# Shaping a nanobody against a plasmid stabilization system protein

The target is a bacterial plasmid stabilization system protein. Its site spans helices, strands and loops, mixing hydrophobic side chains with charged and polar ones.

Target sequence: MRDYIFLRQAERYLRKMQPNDQVRIFNALDSLIADASTLDIKSLKGRSDFRLRVGKYRILFREDRENQVYVITSIGSRGDVYK

Starting nanobody sequence: QVQLVESGGGLVQPGGSLRLSCVASGFTFSEGEMFWMGWFRQAPGKEREGLSRILISEITYTSYSDSVKGRFTISRDNAKNTVYLQMNSLKPEDTAVYYCARSVYDFSSGRLYEYWGQGTQVTVSS

All structures and binding changes here are computational predictions, not observations. Numbering runs sequentially along each chain, not by an antibody scheme. Each variant is made from and compared with the baseline, the best design so far. Replacements lie in the binder's recognition loops, CDR1 to CDR3.

## L112F

Q: How does L112F in CDR3 fare?

A: It far outperforms the start in silico and becomes the baseline. Leucine packs against target Asp3, Ile5 and Val69, while phenylalanine meets Arg2, Asn67 and Val69. Binder Glu114 gains a salt bridge to target Arg2, though binder Arg53 stops packing against target Tyr4. The broader ring probably covers this surface better.

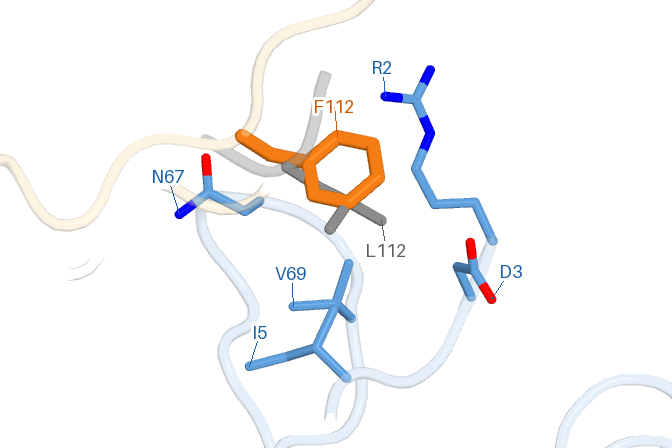
L112F (old side chain gray, new orange) is shown with target Arg2, Asp3, Ile5, Asn67 and Val69 (blue). In every panel, a dashed line is a polar contact in that particular model; the text follows the consensus of the predictions, so the two can differ.

## E33R, R53Y and L55I

Q: What happens when E33R in CDR1 joins R53Y and L55I in CDR2?

A: The variant greatly underperforms in silico and cannot be placed reliably. In the baseline, Glu33 makes a backbone hydrogen bond to target Arg15, Arg53 forms salt bridges with target Asp3 and Asp30, and Leu55 touches target Phe26. Losing those bridges is a plausible cause, but no replacement is isolated.

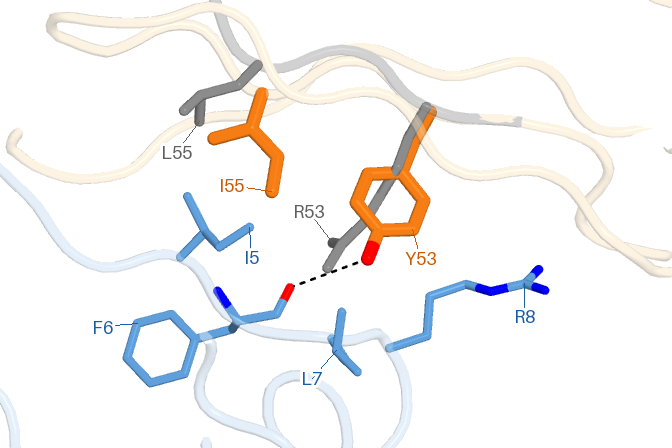
R53Y and L55I appear with target Ile5, Phe6, Leu7 and Arg8, the old binder overlaid on the new pose.

## M34T

Q: What does M34T do in CDR1?

A: It underperforms in silico. Methionine lies against target Phe6 and Glu11, whereas the shorter threonine reaches only Glu11. Hydrogen bonds form elsewhere but apparently cannot make up for the lost hydrophobic packing.

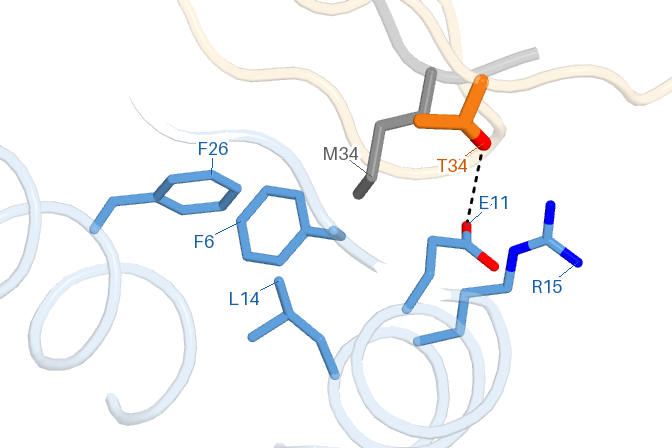
M34T is shown with target Phe6, Glu11, Leu14, Arg15 and Phe26.

## R53Q, F107Y and F112Q

Q: How does R53Q in CDR2 combine with F107Y and F112Q in CDR3?

A: Together they underperform by a wide margin in silico, leaving the binding geometry uncertain. The glutamines remove Arg53's charge and Phe112's ring, while tyrosine adds a hydroxyl where binder Phe107 meets hydrophobic target Ile5 and Leu7. Any of these could contribute.

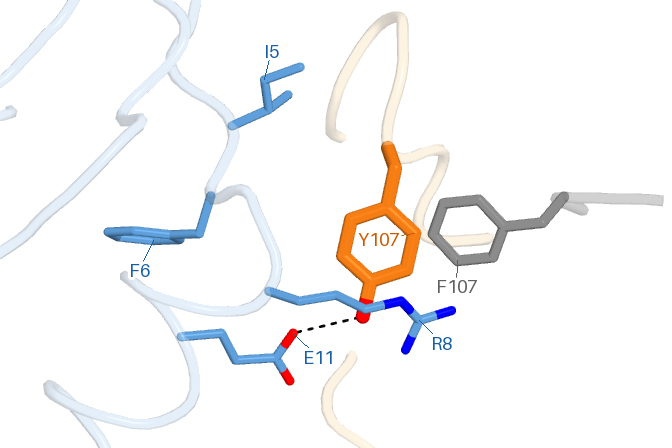
F107Y appears with target Ile5, Phe6, Arg8 and Glu11, the old binder overlaid on the new pose.

## S57H, Y61G and S103R

Q: What follows from S57H and Y61G in CDR2, plus S103R in CDR3?

A: In silico, this variant heavily underperforms, with no dependable placement. Binder Ser57 and Ser103 only graze target Arg15 and Asp3, respectively. Binder Tyr61, however, packs against target Val23, Phe26 and Asp30 and hydrogen-bonds to Asn27 and Asp30. Removing its side chain may be costly, though the bulkier replacements could also interfere.

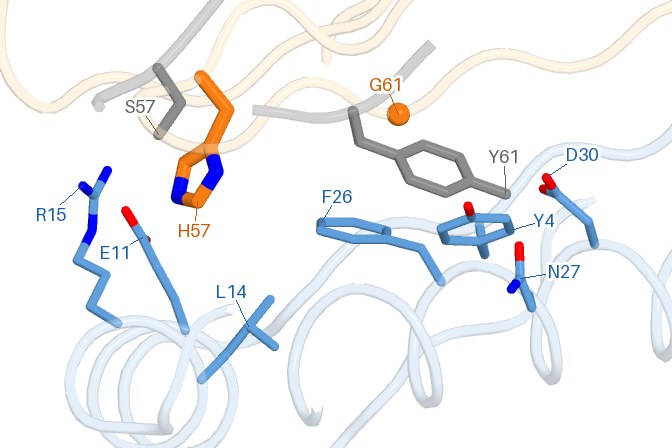
Y61G and S57H are shown with target residues including Arg15, Phe26, Asn27 and Asp30.

## G110Y

Q: How does G110Y in CDR3 compare?

A: It underperforms the baseline in silico. Glycine makes a backbone hydrogen bond to target Asn67. Tyrosine instead contacts target Ile5, Asp64, Asn67 and Val71 and hydrogen-bonds to Arg62. The binder shifts, and its Met34 leaves target Phe6 and Glu11, suggesting that local gains come at a cost elsewhere.

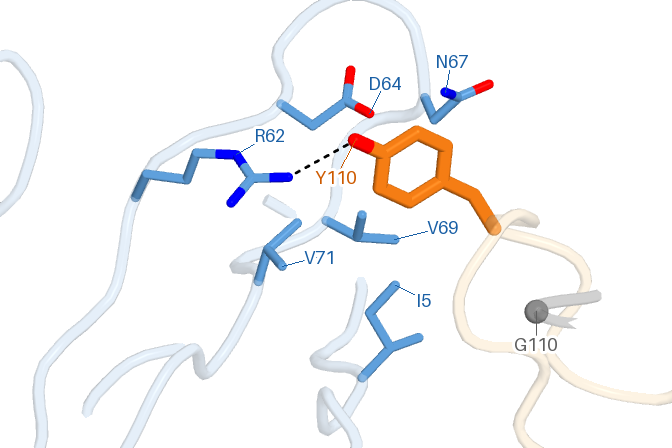
G110Y appears with target Ile5, Arg62, Asp64, Asn67, Val69 and Val71, the old binder overlaid on the new pose.

## G32D

Q: What is the effect of G32D in CDR1?

A: The variant outperforms in silico and is carried forward. Glycine scarcely reaches target Arg15, whereas binder Asp32 and its neighbor Glu31 both gain backbone hydrogen bonds to it. The benefit may come from how the loop presents its backbone.

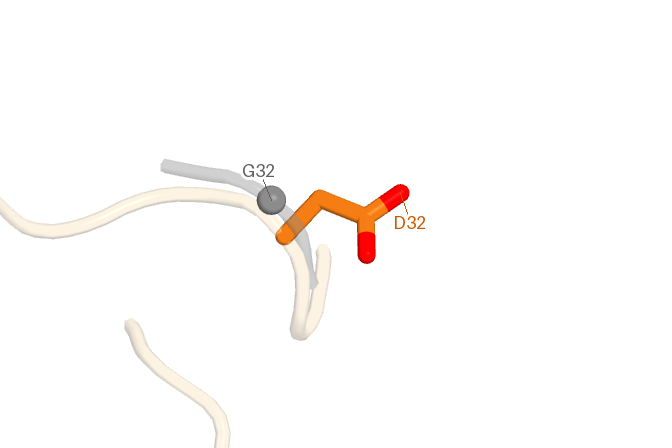
G32D is shown with no target residue close enough to draw.

## E114Y

Q: Where does E114Y in CDR3 rank?

A: It underperforms in silico. A salt bridge with target Arg2 gives way to a hydrogen bond with target Asp3, and binder Phe107 loses contact with target Ile5. The charge pair seems the more useful interaction.

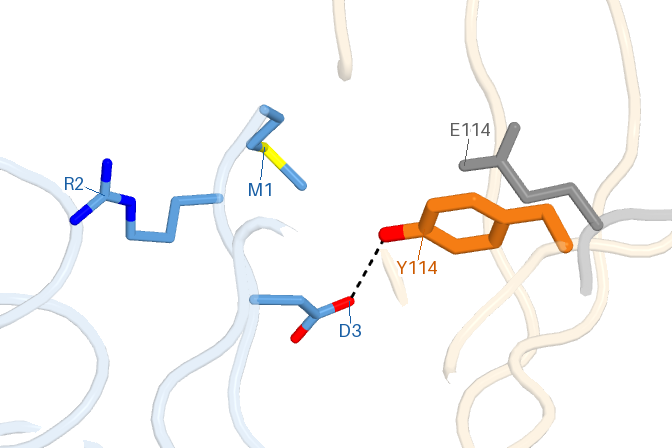
E114Y is shown with target Met1, Arg2 and Asp3.

## G110S

Q: What comes of G110S in CDR3?

A: Serine underperforms sharply in silico. It merely brushes target Asn67, without glycine's backbone hydrogen bond. Despite gains elsewhere, binder Glu31 and Glu58 lose their bonds to target Arg15. An altered loop shape may be responsible.

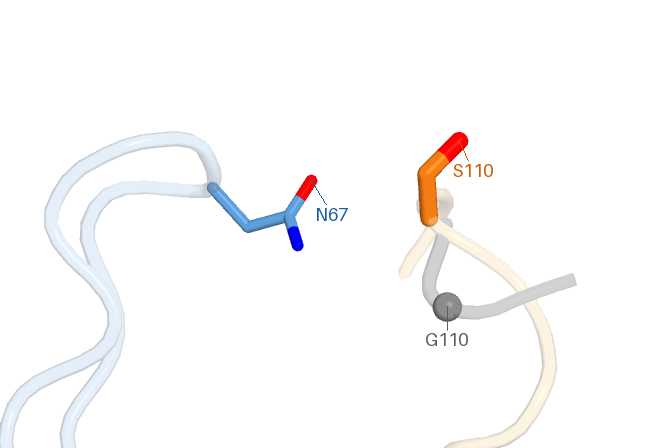
G110S is shown with target Asn67.

## Y105D

Q: How does the design respond to Y105D in CDR3?

A: It greatly underperforms in silico. Tyrosine rests against target Ile5, while aspartate finds no lasting partner. The binder shifts, and its Met34 loses target Phe6 and Glu11. A short, charged side chain probably suits this hydrophobic spot poorly.

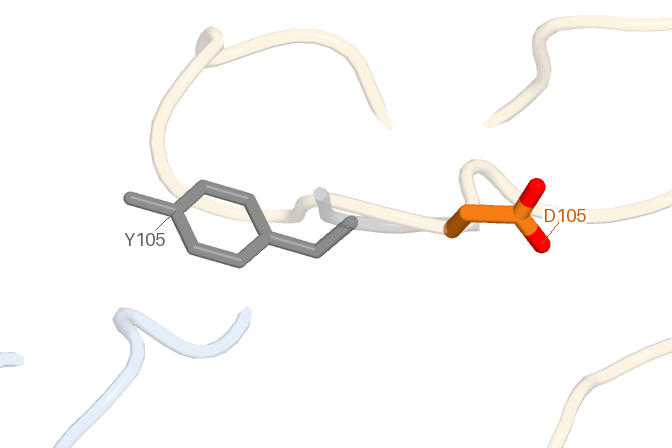
Y105D appears with the old binder overlaid on the new pose and no target residue near enough to draw.

## Y61R

Q: What does Y61R do in CDR2?

A: The variant strongly underperforms in silico. Arginine keeps contact with target Phe26, hydrogen-bonds to Asn27 and forms a salt bridge with Asp30, but loses tyrosine's packing against Val23 and Asp30. A complementary charge apparently cannot substitute for the ring.

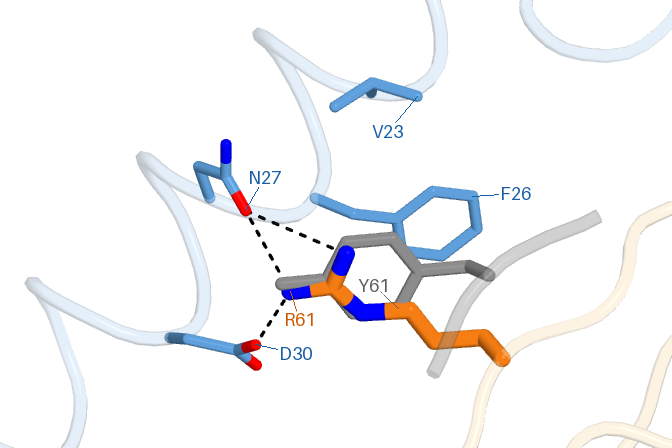
Y61R is shown with target Val23, Phe26, Asn27 and Asp30.

## Y61V

Q: How does Y61V fare at the same position?

A: Valine also underperforms by far in silico, and its complex is not reliably modelled. Although hydrophobic, it lacks the reach and hydroxyl that likely let tyrosine engage target Val23, Phe26, Asn27 and Asp30 together.

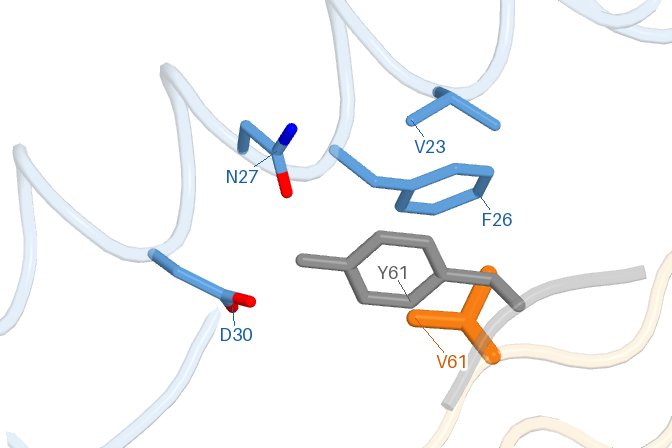
Y61V is shown with target Val23, Phe26, Asn27 and Asp30.

## M34F, E58Q and G110R

Q: What happens with M34F in CDR1, E58Q in CDR2 and G110R in CDR3?

A: The combination outperforms in silico, and all three replacements enter the baseline. Binder Phe34 keeps methionine's contacts with target Phe6 and Glu11 and adds Leu14 and Phe26, although binder Ile59 loses the latter. Binder Gln58 trades a salt bridge with target Arg15 for a hydrogen bond.

Binder Arg110 forms a salt bridge with target Asp64, despite the like charge of target Arg62 nearby. Unlike serine and tyrosine, it preserves the backbone bond to target Asn67. Fuller packing and the new charge pair may both help, but no single replacement can be credited.

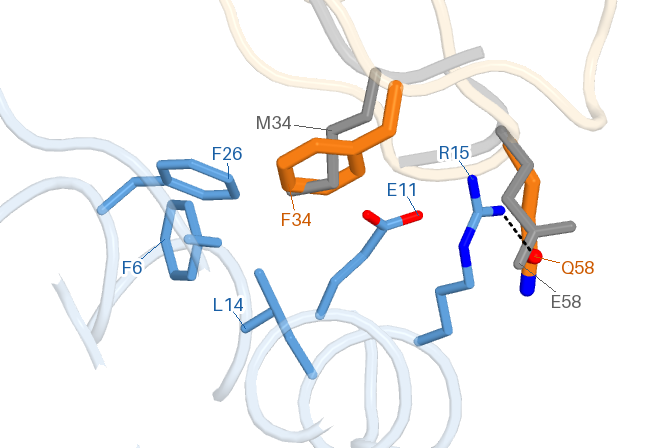
M34F and E58Q are shown with target Phe6, Glu11, Leu14, Arg15 and Phe26.

## D32N

Q: Where does D32N in CDR1 rank?

A: It roughly ties in silico, so the baseline keeps Asp32. Both residues make a backbone hydrogen bond to target Arg15, suggesting that negative charge is dispensable here.

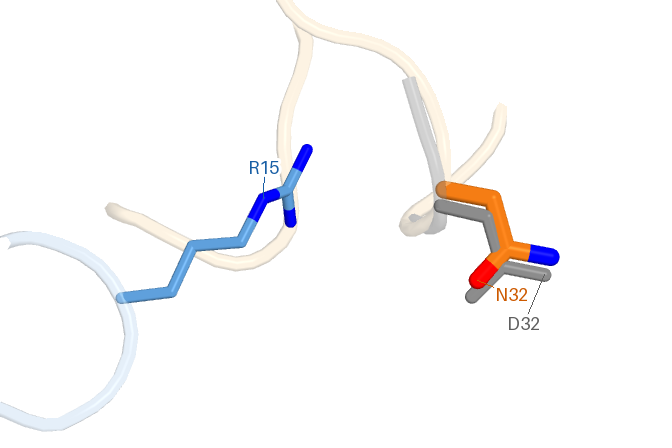
D32N is shown with target Arg15.

## R111W

Q: What is the effect of R111W in CDR3?

A: Tryptophan heavily underperforms in silico. Arginine only skims target Asn67 and tryptophan holds no stable contact, so the local contacts do not explain the result. Farther away, binder Trp36 loses target Tyr4, and binder Ile59 loses target Leu14 and Arg15.

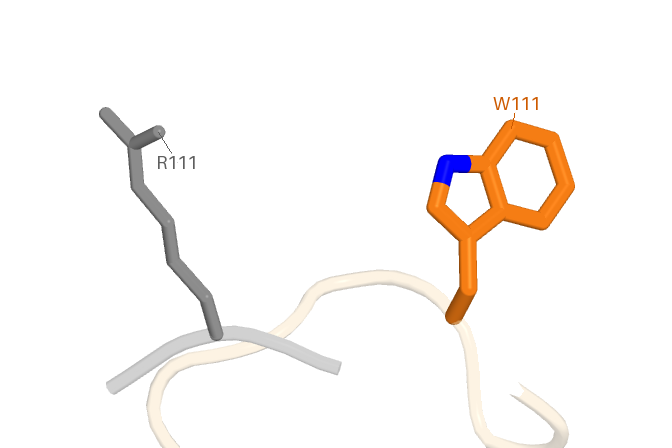
R111W appears with the old binder overlaid on the new pose and no target residue near enough to draw.

## Y61P

Q: How does Y61P in CDR2 compare?

A: In silico, it underperforms by a large margin. Proline retains only the packing against target Phe26, losing Val23 and the hydrogen bonds to Asn27 and Asp30. Tyrosine's pairing of ring and hydroxyl again appears important.

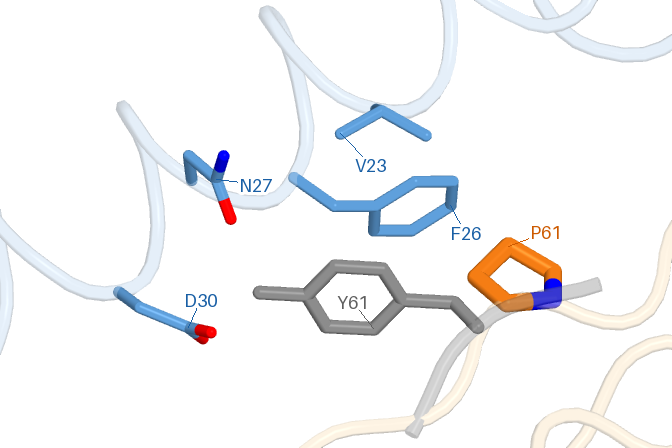
Y61P is shown with target Val23, Phe26, Asn27 and Asp30.

## The design and its interface

The best design overall carries G32D, M34F, E58Q, G110R and L112F. It far outperforms the start in silico, with a confidently predicted interface.

Final sequence: QVQLVESGGGLVQPGGSLRLSCVASGFTFSEDEFFWMGWFRQAPGKEREGLSRILISQITYTSYSDSVKGRFTISRDNAKNTVYLQMNSLKPEDTAVYYCARSVYDFSSRRFYEYWGQGTQVTVSS

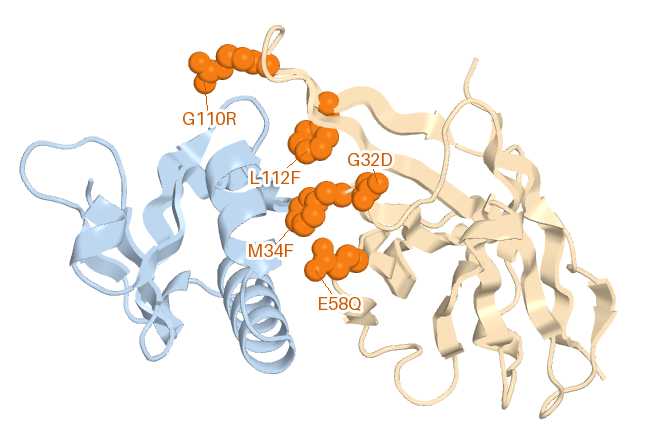
The whole complex shows the target in pale blue and the binder in pale orange, with side chains that differ from the start as orange spheres.

On the target's helices, the predictions favor binder Tyr61 for both packing and hydrogen bonding, and a large hydrophobic side chain at binder position 34, alongside Trp36, Leu55 and Ile59. Aspartate or asparagine at binder position 32 supports backbone bonding to target Arg15, while binder Arg53 pairs with target Asp3 and Asp30.

Along the strands and adjoining loop, they favor aromatic binder residues at 105, 107 and 112 over target Ile5, Leu7, Asn67 and Val69. They also prefer a residue at binder position 110 that keeps the backbone bond to target Asn67. They disfavor replacing binder Tyr61 or introducing Thr34, Asp105, Ser110, Tyr110, Trp111 or Tyr114, even where new contacts appear.